Client: The target is a copper-binding protein, possibly just one domain of it. The site is a surface made mostly of strands and loops, and the binder is a nanobody.

Target sequence: MKTYLKPLLAALALTATPTLPALAHHSYSMFDMNKMIELKATVTRFKWQNPHAFIEADVAIPNGTEHWAIEMTSPNNLIQSGWKRTSLKPGDKVTLYVHPLRSGARGGSYAGVRFADGSTLGEVK

Starting nanobody: QVQLVESGGGLVQAGGSLRLSCAASGSTSSIYYMGWYRQAPGKQRELVAAIFGEAAPSYADSVKGRFTLSRDNAKNTVYLQMNSLKPEDTAVYYCNVGNGRDYWGQGTQVTVSS

This is the structural model for those sequences.
């Protein structure tokens, strides 16, 4: 006579549910540093400010212009790169070389400039 | 660190309007990129509207003339006014801000019924 008695008295107090790992947080530069675009532009404002200077400009397009903002580094870093507060003024015609926003919004990170007299700062083509 | 609070989503009939808000808090100095993205089921996340610095807002072609982006810099808040809504606008809408790092909100559902 074979008697199988298995008392299941194990109250399994499962106090923790397994959690799936959270998806990796997307942490990346908003600028596409692998691209550089050329912008034919007329400066509307040169903002010499911390923590970032900005070039605001009207960029030529087939049916007129569109306004862009170009982020630069700090004024102290720019001085070490040959920039001055007076390097640009409203109305200056320049060619800007920028790393564009990945989103395609009207902006980018400064890489280089060609001034109207042909002189340059930074990376130019 | 930046935290984002999205609001204003919901269910609306085609042709209706909604206003989305995204308020940024925390280390909000140097936030100069703010935008809205959307993702429908089975589709890639796509840009809806964005603003960078003092540049004019950019819009996806599918929403131009119907959606208006605005911002309140004093409150670190961006708004998306969505008019003339279509069933194709149904998606989860995400706020995205940048200051050298990308920050994303949790998303708010917009559902447009026909």
């Amino acid at each position: 006579m074979k008697t199988y008695l298995k008392p299941l008295l194990a109250a399994l107090a499962l106090t923790a549910t397994p959690t799936l790992p959270a998806l990796a947080h997307h942490s990346y530069s908003m600028f596409d540093m692998n691209k550089m675009i050329e912008l034919k532009a007329t400066v509307t404002r040169f903002k010499w400010q911390n923590p970032h200077a900005f070039i605001e400009a009207d960029v030529a397009i087939p049916n007129g212009t569109e306004h862009w903002a170009i982020e630069m580094t700090s004024p102290n870093n720019l001085i070490q790169s040959g920039w001055k507060r007076t390097s640009l003024k409203p109305g200056d015609k320049v060619t800007l070389y920028v790393h564009p926003l990945r989103s395609g919004a009207r902006g980018g990170s400064y890489a280089g400039v060609r001034f109207a007299d042909g002189s340059t700062l930074g990376e130019v083509k | 660190q930046v935290q984002l609070v999205e609001s204003g989503g919901g269910l609306v009939q085609a042709g209706g309007s909604l206003r989305l808000s995204c308020a940024a808090s925390g280390s909000t100095s140097s936030i100069y990129y703010m935008g809205w993205y959307r993702q429908a089921p089975g589709k890639q996340r796509e840009l809806v509207a964005a603003i960078f610095g003092e540049a004019a807002p950019s819009y996806a072609d599918s929403v131009k003339g119907r959606f208006t982006l605005s911002r309140d810099n004093a409150k670190n808040t961006v708004y998306l006014q969505m008019n003339s809504l279509k069933p194709e606008d149904t998606a989860v809408y995400y706020c995205n801000v940048g200051n050298g790092r990308d920050y994303w909100g949790q998303g708010t559902q917009v559902t447009v019924s026909s």

Consultant: All structures and outcomes here are computed, not measured. Each candidate carries swaps in the template, meaning the best binder so far. Numbering runs sequentially along each chain and follows no antibody scheme.

Client: What does Y33->K do in the binder's CDR1 loop?

Consultant: The starting nanobody has no reliable placement on the target, so Y33 has no assignable contacts. Computed binding goes down. The placement stays uncertain, leaving no structural explanation.

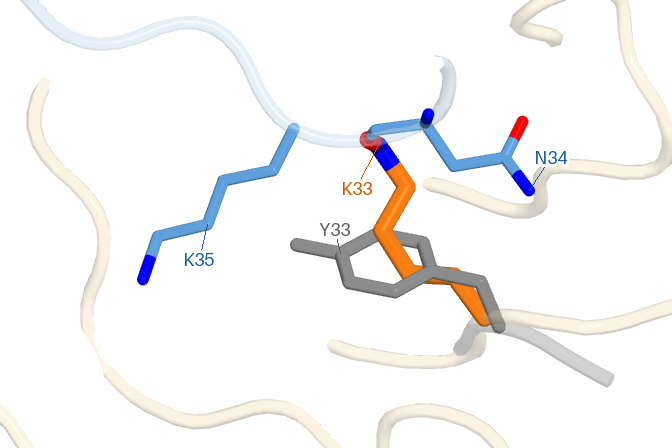
Y33->K overlaid near target N34 and K35, with the old side chain gray, the new one orange and target residues blue. Throughout, dashed lines are the polar contacts of just the one model drawn; only those that persist from model to model count as bonds in the text.

Client: And D102->S, in CDR3?

Consultant: The partners of D102 are likewise unknown. Predicted binding is about the same, still without a settled pose, so the starting sequence remains the template.

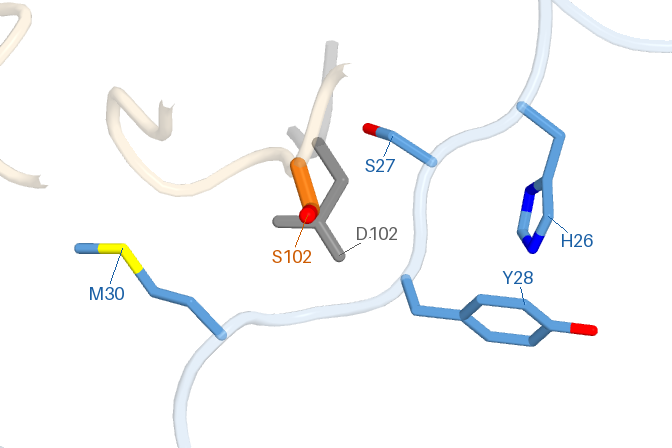
D102->S beside target H26, S27, Y28 and M30.

Client: What about G98->F, also in CDR3?

Consultant: G98 has no dependable contacts either. This candidate is inferior by the score, and its position is too uncertain to say why.

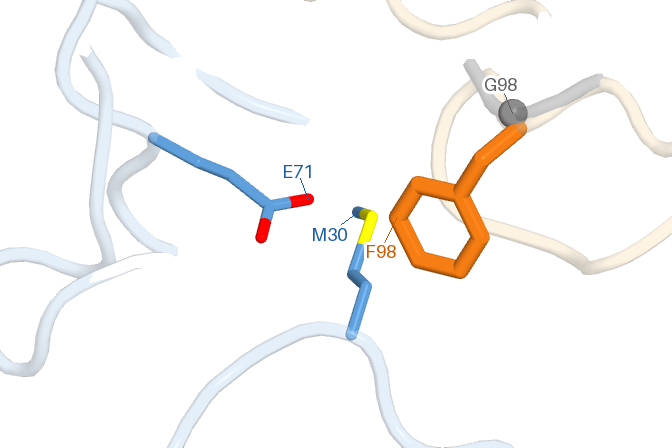
G98->F overlaid near target M30 and E71.

Client: How does G53->L/A56->W/S58->K fare in CDR2?

Consultant: None of the old residues has a defined partner. Computed binding goes up sharply, and this becomes the template, now with a credible pose. Binder L53 rests on target F54 and A69, and binder K58 on target G104 and A105. Binder W56 lies against target E66 and H67, with a backbone-to-backbone hydrogen bond to H67. The larger side chains probably supply enough surface to seat the loop along the target's strand, but no single swap can take the credit.

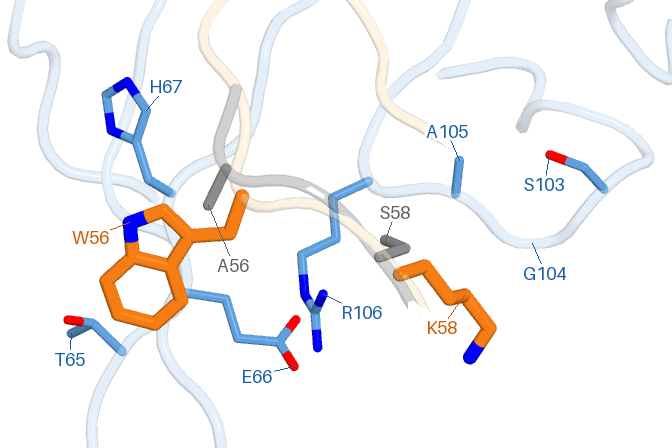
A56->W/S58->K with target T65 to H67 and S103 to R106.

Client: What happens with Y32->T in CDR1?

Consultant: Y32 sits against target H52, F54 and E71. The swap is predicted to improve binding and is carried forward. Threonine only grazes target M30 and E71, so more contact is not always better. Perhaps the bulky ring crowds this spot.

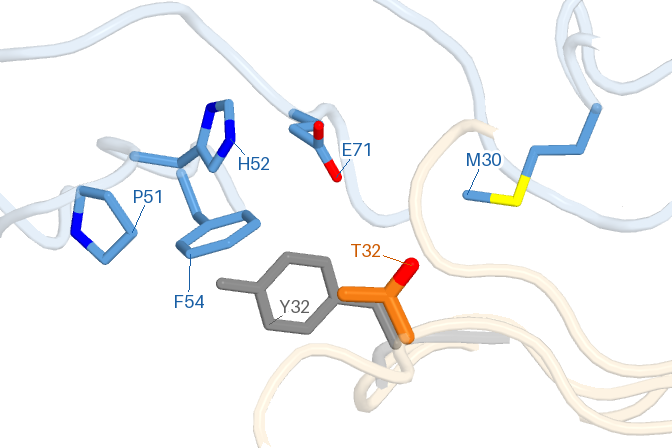
Y32->T among target M30, P51, H52, F54 and E71.

Client: And Y33->W/P57->L/D102->I, across all three CDRs?

Consultant: Binder Y33 contacts target M30, L101 and S103, hydrogen bonding to the last. The backbone of binder P57 hydrogen bonds to target R106. Binder D102 touches target M30 and shares a backbone hydrogen bond with target Y28. The modelled interaction gets much weaker, and the template stays. No reliable pose remains, and this candidate alone cannot apportion the blame.

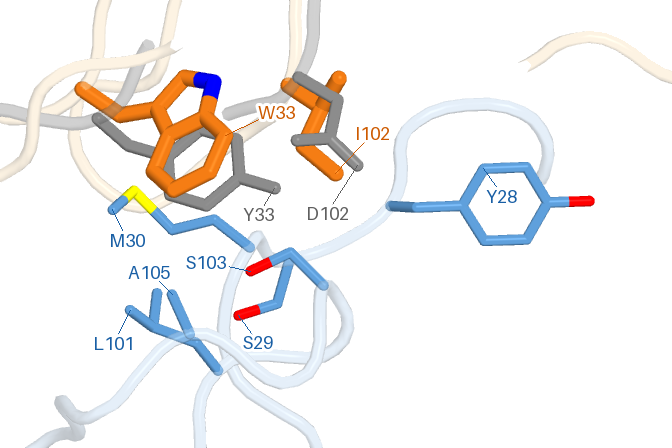
Y33->W/D102->I with target Y28, S29, M30, L101, S103 and A105.

Client: What does F52->L do in CDR2?

Consultant: The F52 ring nestles among target M30, F31, A69, L101 and G107, a largely nonpolar patch. This candidate comes out far behind in the prediction. Leucine keeps target A69, L101 and G107 but misses M30 and F31, and binder E54 loses contact with target E56. Being hydrophobic seems insufficient without the ring's reach and flat shape.

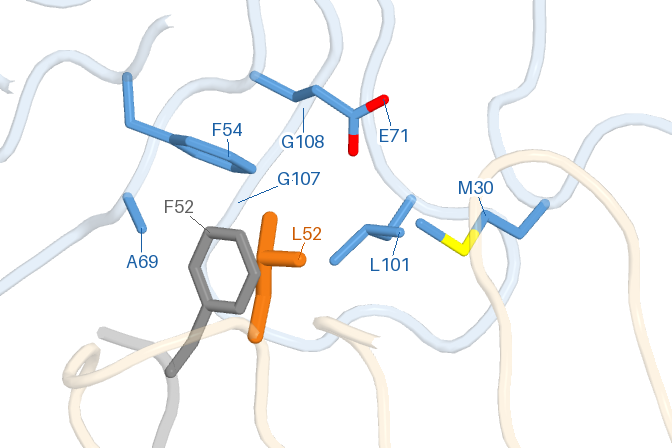
F52->L amid target M30, F54, A69, E71, L101 and G107.

Client: How about K58->N?

Consultant: K58 lies along the target loop at G104 and A105. The swap is predicted to impair binding. Asparagine still touches target A105 and adds hydrogen bonds to target R106 and the G104 backbone, so the contacts do not explain the loss. Possibly those bonds fail to repay the cost of stripping water from polar groups.

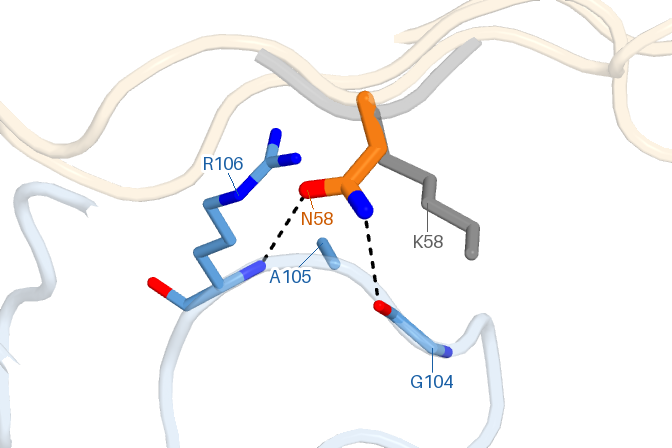
K58->N overlaid beside target G104, A105 and R106.

Client: What about P57->L by itself?

Consultant: P57 holds target R106 through a backbone hydrogen bond. Computed binding goes down steeply, and the nanobody has no dependable placement. Leucine could in principle accept the same bond, so proline's contribution may be the shape it imposes on CDR2. This swap alone could account for the earlier triple's result.

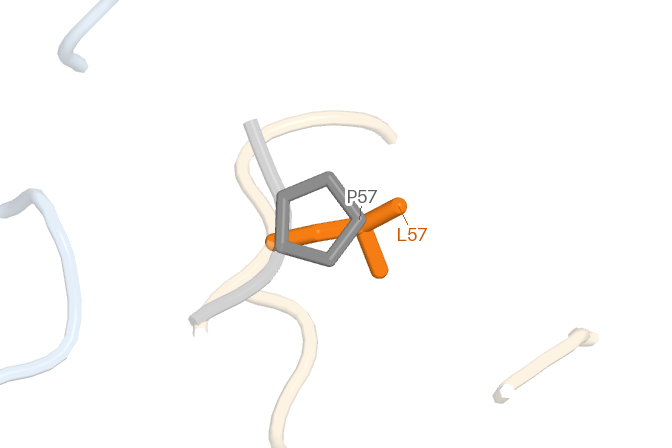
P57->L, with the variant superimposed on the template's pose.

Client: And F52->Y?

Consultant: F52 occupies the patch formed by target M30, F31, A69, L101 and G107. With tyrosine, the modelled interaction gets weaker. The ring keeps all but M30, and the new residue hydrogen bonds to target E71, while binder K58 ends up near target R106, another positive charge. That repulsion, or a hydroxyl in nonpolar surroundings, may outweigh the new bond. Keeping the ring plausibly explains why the loss is smaller than with leucine.

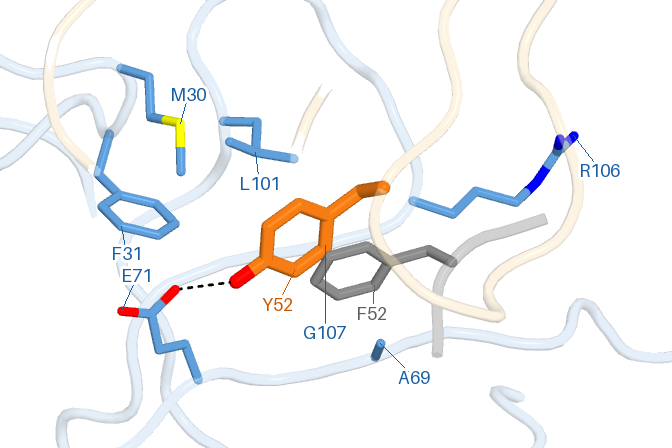
F52->Y with target M30, F31, A69, E71, L101, R106 and G107.

Client: What comes of P57->I?

Consultant: This again replaces the proline whose backbone meets target R106. The candidate is far inferior by the score and cannot be placed with confidence. Isoleucine, like leucine, lacks the ring that restrains the backbone, which supports the idea that loop geometry matters here.

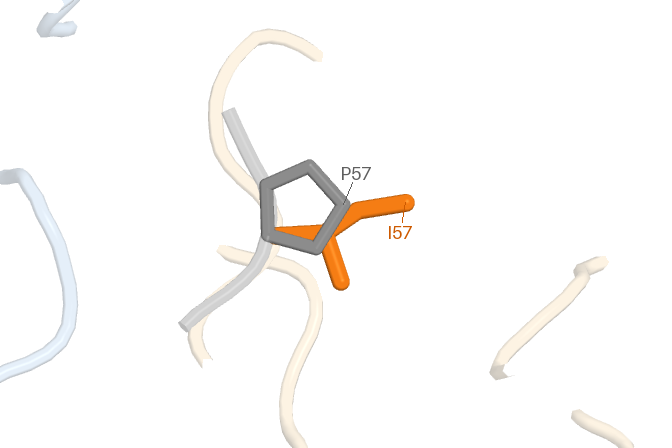
P57->I, with the variant superimposed on the template's pose.

Client: How does Y33->N fare?

Consultant: Y33 leans on target M30, L101 and S103, with a hydrogen bond to S103. Computed binding goes down. Asparagine keeps that bond but loses the packing. Elsewhere, binder Y37 gains a hydrogen bond to the target S103 backbone and binder A50 meets target A105, while binder L47, F52 and K58 lose target S103, M30 and A105, respectively. The aromatic surface apparently provides something the hydrogen bond alone cannot.

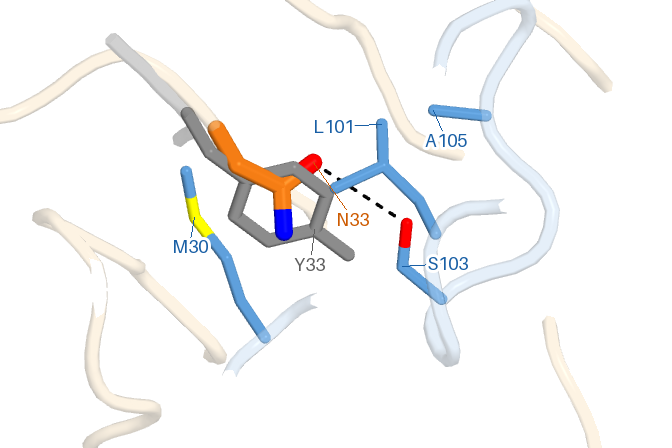
Y33->N beside target M30, L101, S103 and A105.

Client: What about T32->A?

Consultant: T32 only brushes target M30 and E71. Alanine comes out behind in the prediction and makes no lasting target contact. Since tyrosine also trails threonine, a modest side chain may fit best, just reaching the target without crowding it.

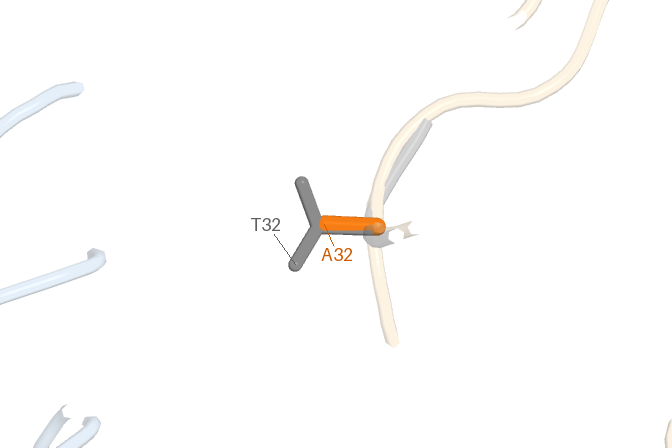
T32->A, with the template superimposed on the variant's pose.

Client: And G98->V?

Consultant: G98 makes only glancing contact with target M30. The modelled interaction gets stronger, and this candidate becomes the template. Valine settles against that methionine, probably burying more nonpolar surface. The earlier phenylalanine may be too large, though it appears in a binder with no settled pose, so the comparison is loose.

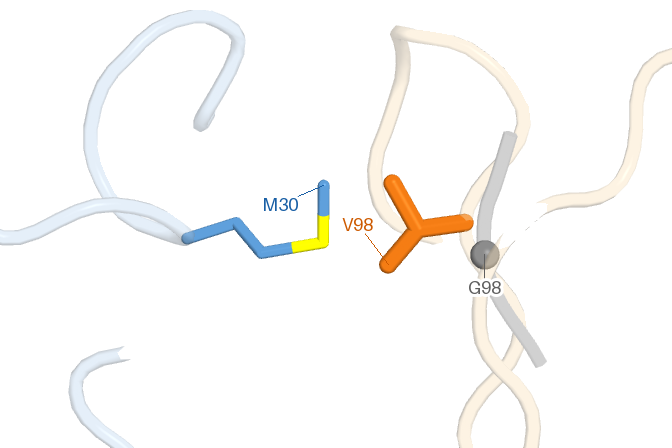
G98->V next to target M30.

Client: What does D102->N do?

Consultant: In this template, D102 just skims target L23 and A24. The swap is predicted to impair binding severely, and the pose becomes unreliable. Such light contacts do not explain it. The negative charge may help organize CDR3, although serine makes little difference in the starting nanobody, so any such role seems to depend on context.

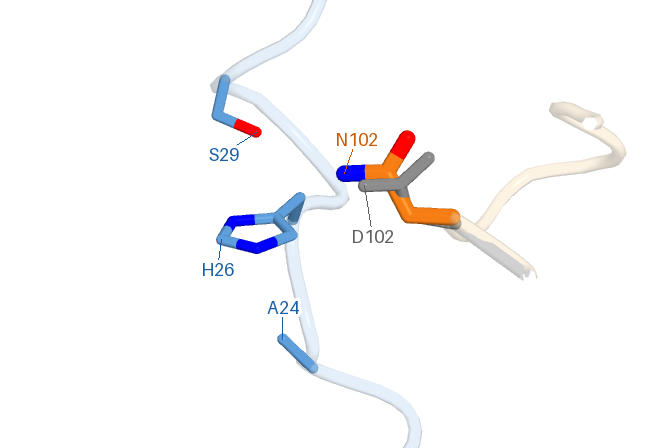
D102->N overlaid near target A24, H26 and S29.

Client: How about F52->N?

Consultant: F52 now rests on target F31, A69, L101 and G107. Computed binding goes down a long way, with no trustworthy placement left. A small polar amide is presumably a poor cover for that nonpolar patch.

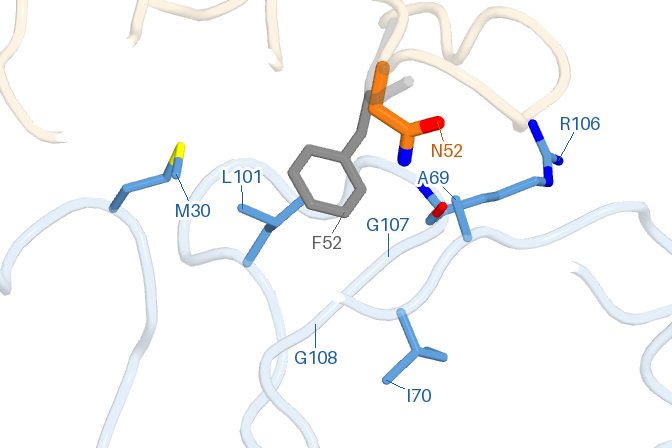
F52->N overlaid near target M30, A69, I70, L101 and G107.

Client: And F52->K?

Consultant: The ring being replaced has the same partners, target F31, A69, L101 and G107. Lysine comes out far behind in the prediction. The nanobody adopts a different pose, in which K52 has no consistent target contact. Burying a charge in the original spot is likely too costly.

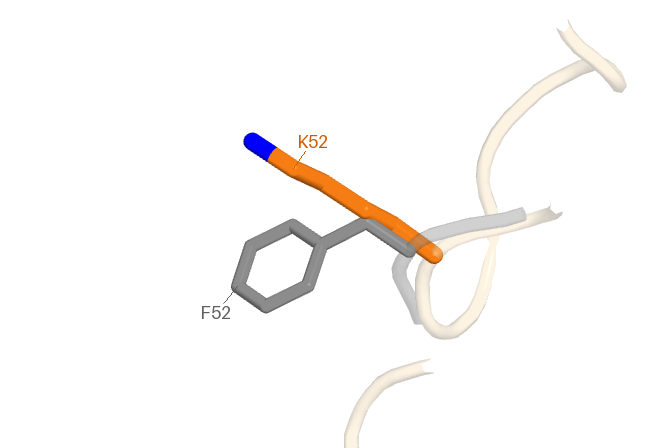
F52->K, with the template superimposed on the variant's pose.

Client: Which design is best overall?

Consultant: The one carrying Y32->T/G53->L/A56->W/S58->K/G98->V. Its computed binding is far above that of the start, and its interface is predicted with confidence.

Final nanobody: QVQLVESGGGLVQAGGSLRLSCAASGSTSSITYMGWYRQAPGKQRELVAAIFLEAWPKYADSVKGRFTLSRDNAKNTVYLQMNSLKPEDTAVYYCNVVNGRDYWGQGTQVTVSS

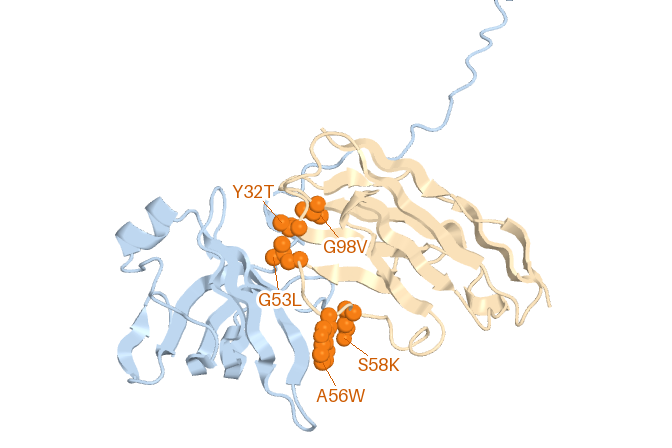
The whole final complex, with the target pale blue, the binder pale orange and side chains that differ from the start as orange spheres.

Client: So what does this target want from a binder?

Consultant: The predictions favor an interface led by CDR2, with phenylalanine at binder position 52 covering the nonpolar patch around target A69 and L101, and proline at 57 presenting its backbone to target R106. Binder L53, W56 and K58 are favored as a group: a hydrophobic side chain against target F54, a large ring along target T65 to H67, and a long side chain over target G104 and A105. Outside CDR2, they favor tyrosine at 33 for packing and a hydrogen bond to target S103, a modest threonine at 32, and valine at 98 against target M30.

They argue against smaller, polar or charged replacements for binder F52, giving up P57, shrinking T32 or Y33, and putting asparagine at 58 or 102. On this surface, well-fitted packing and a preserved loop shape appear to do more for predicted binding than extra side-chain hydrogen bonds.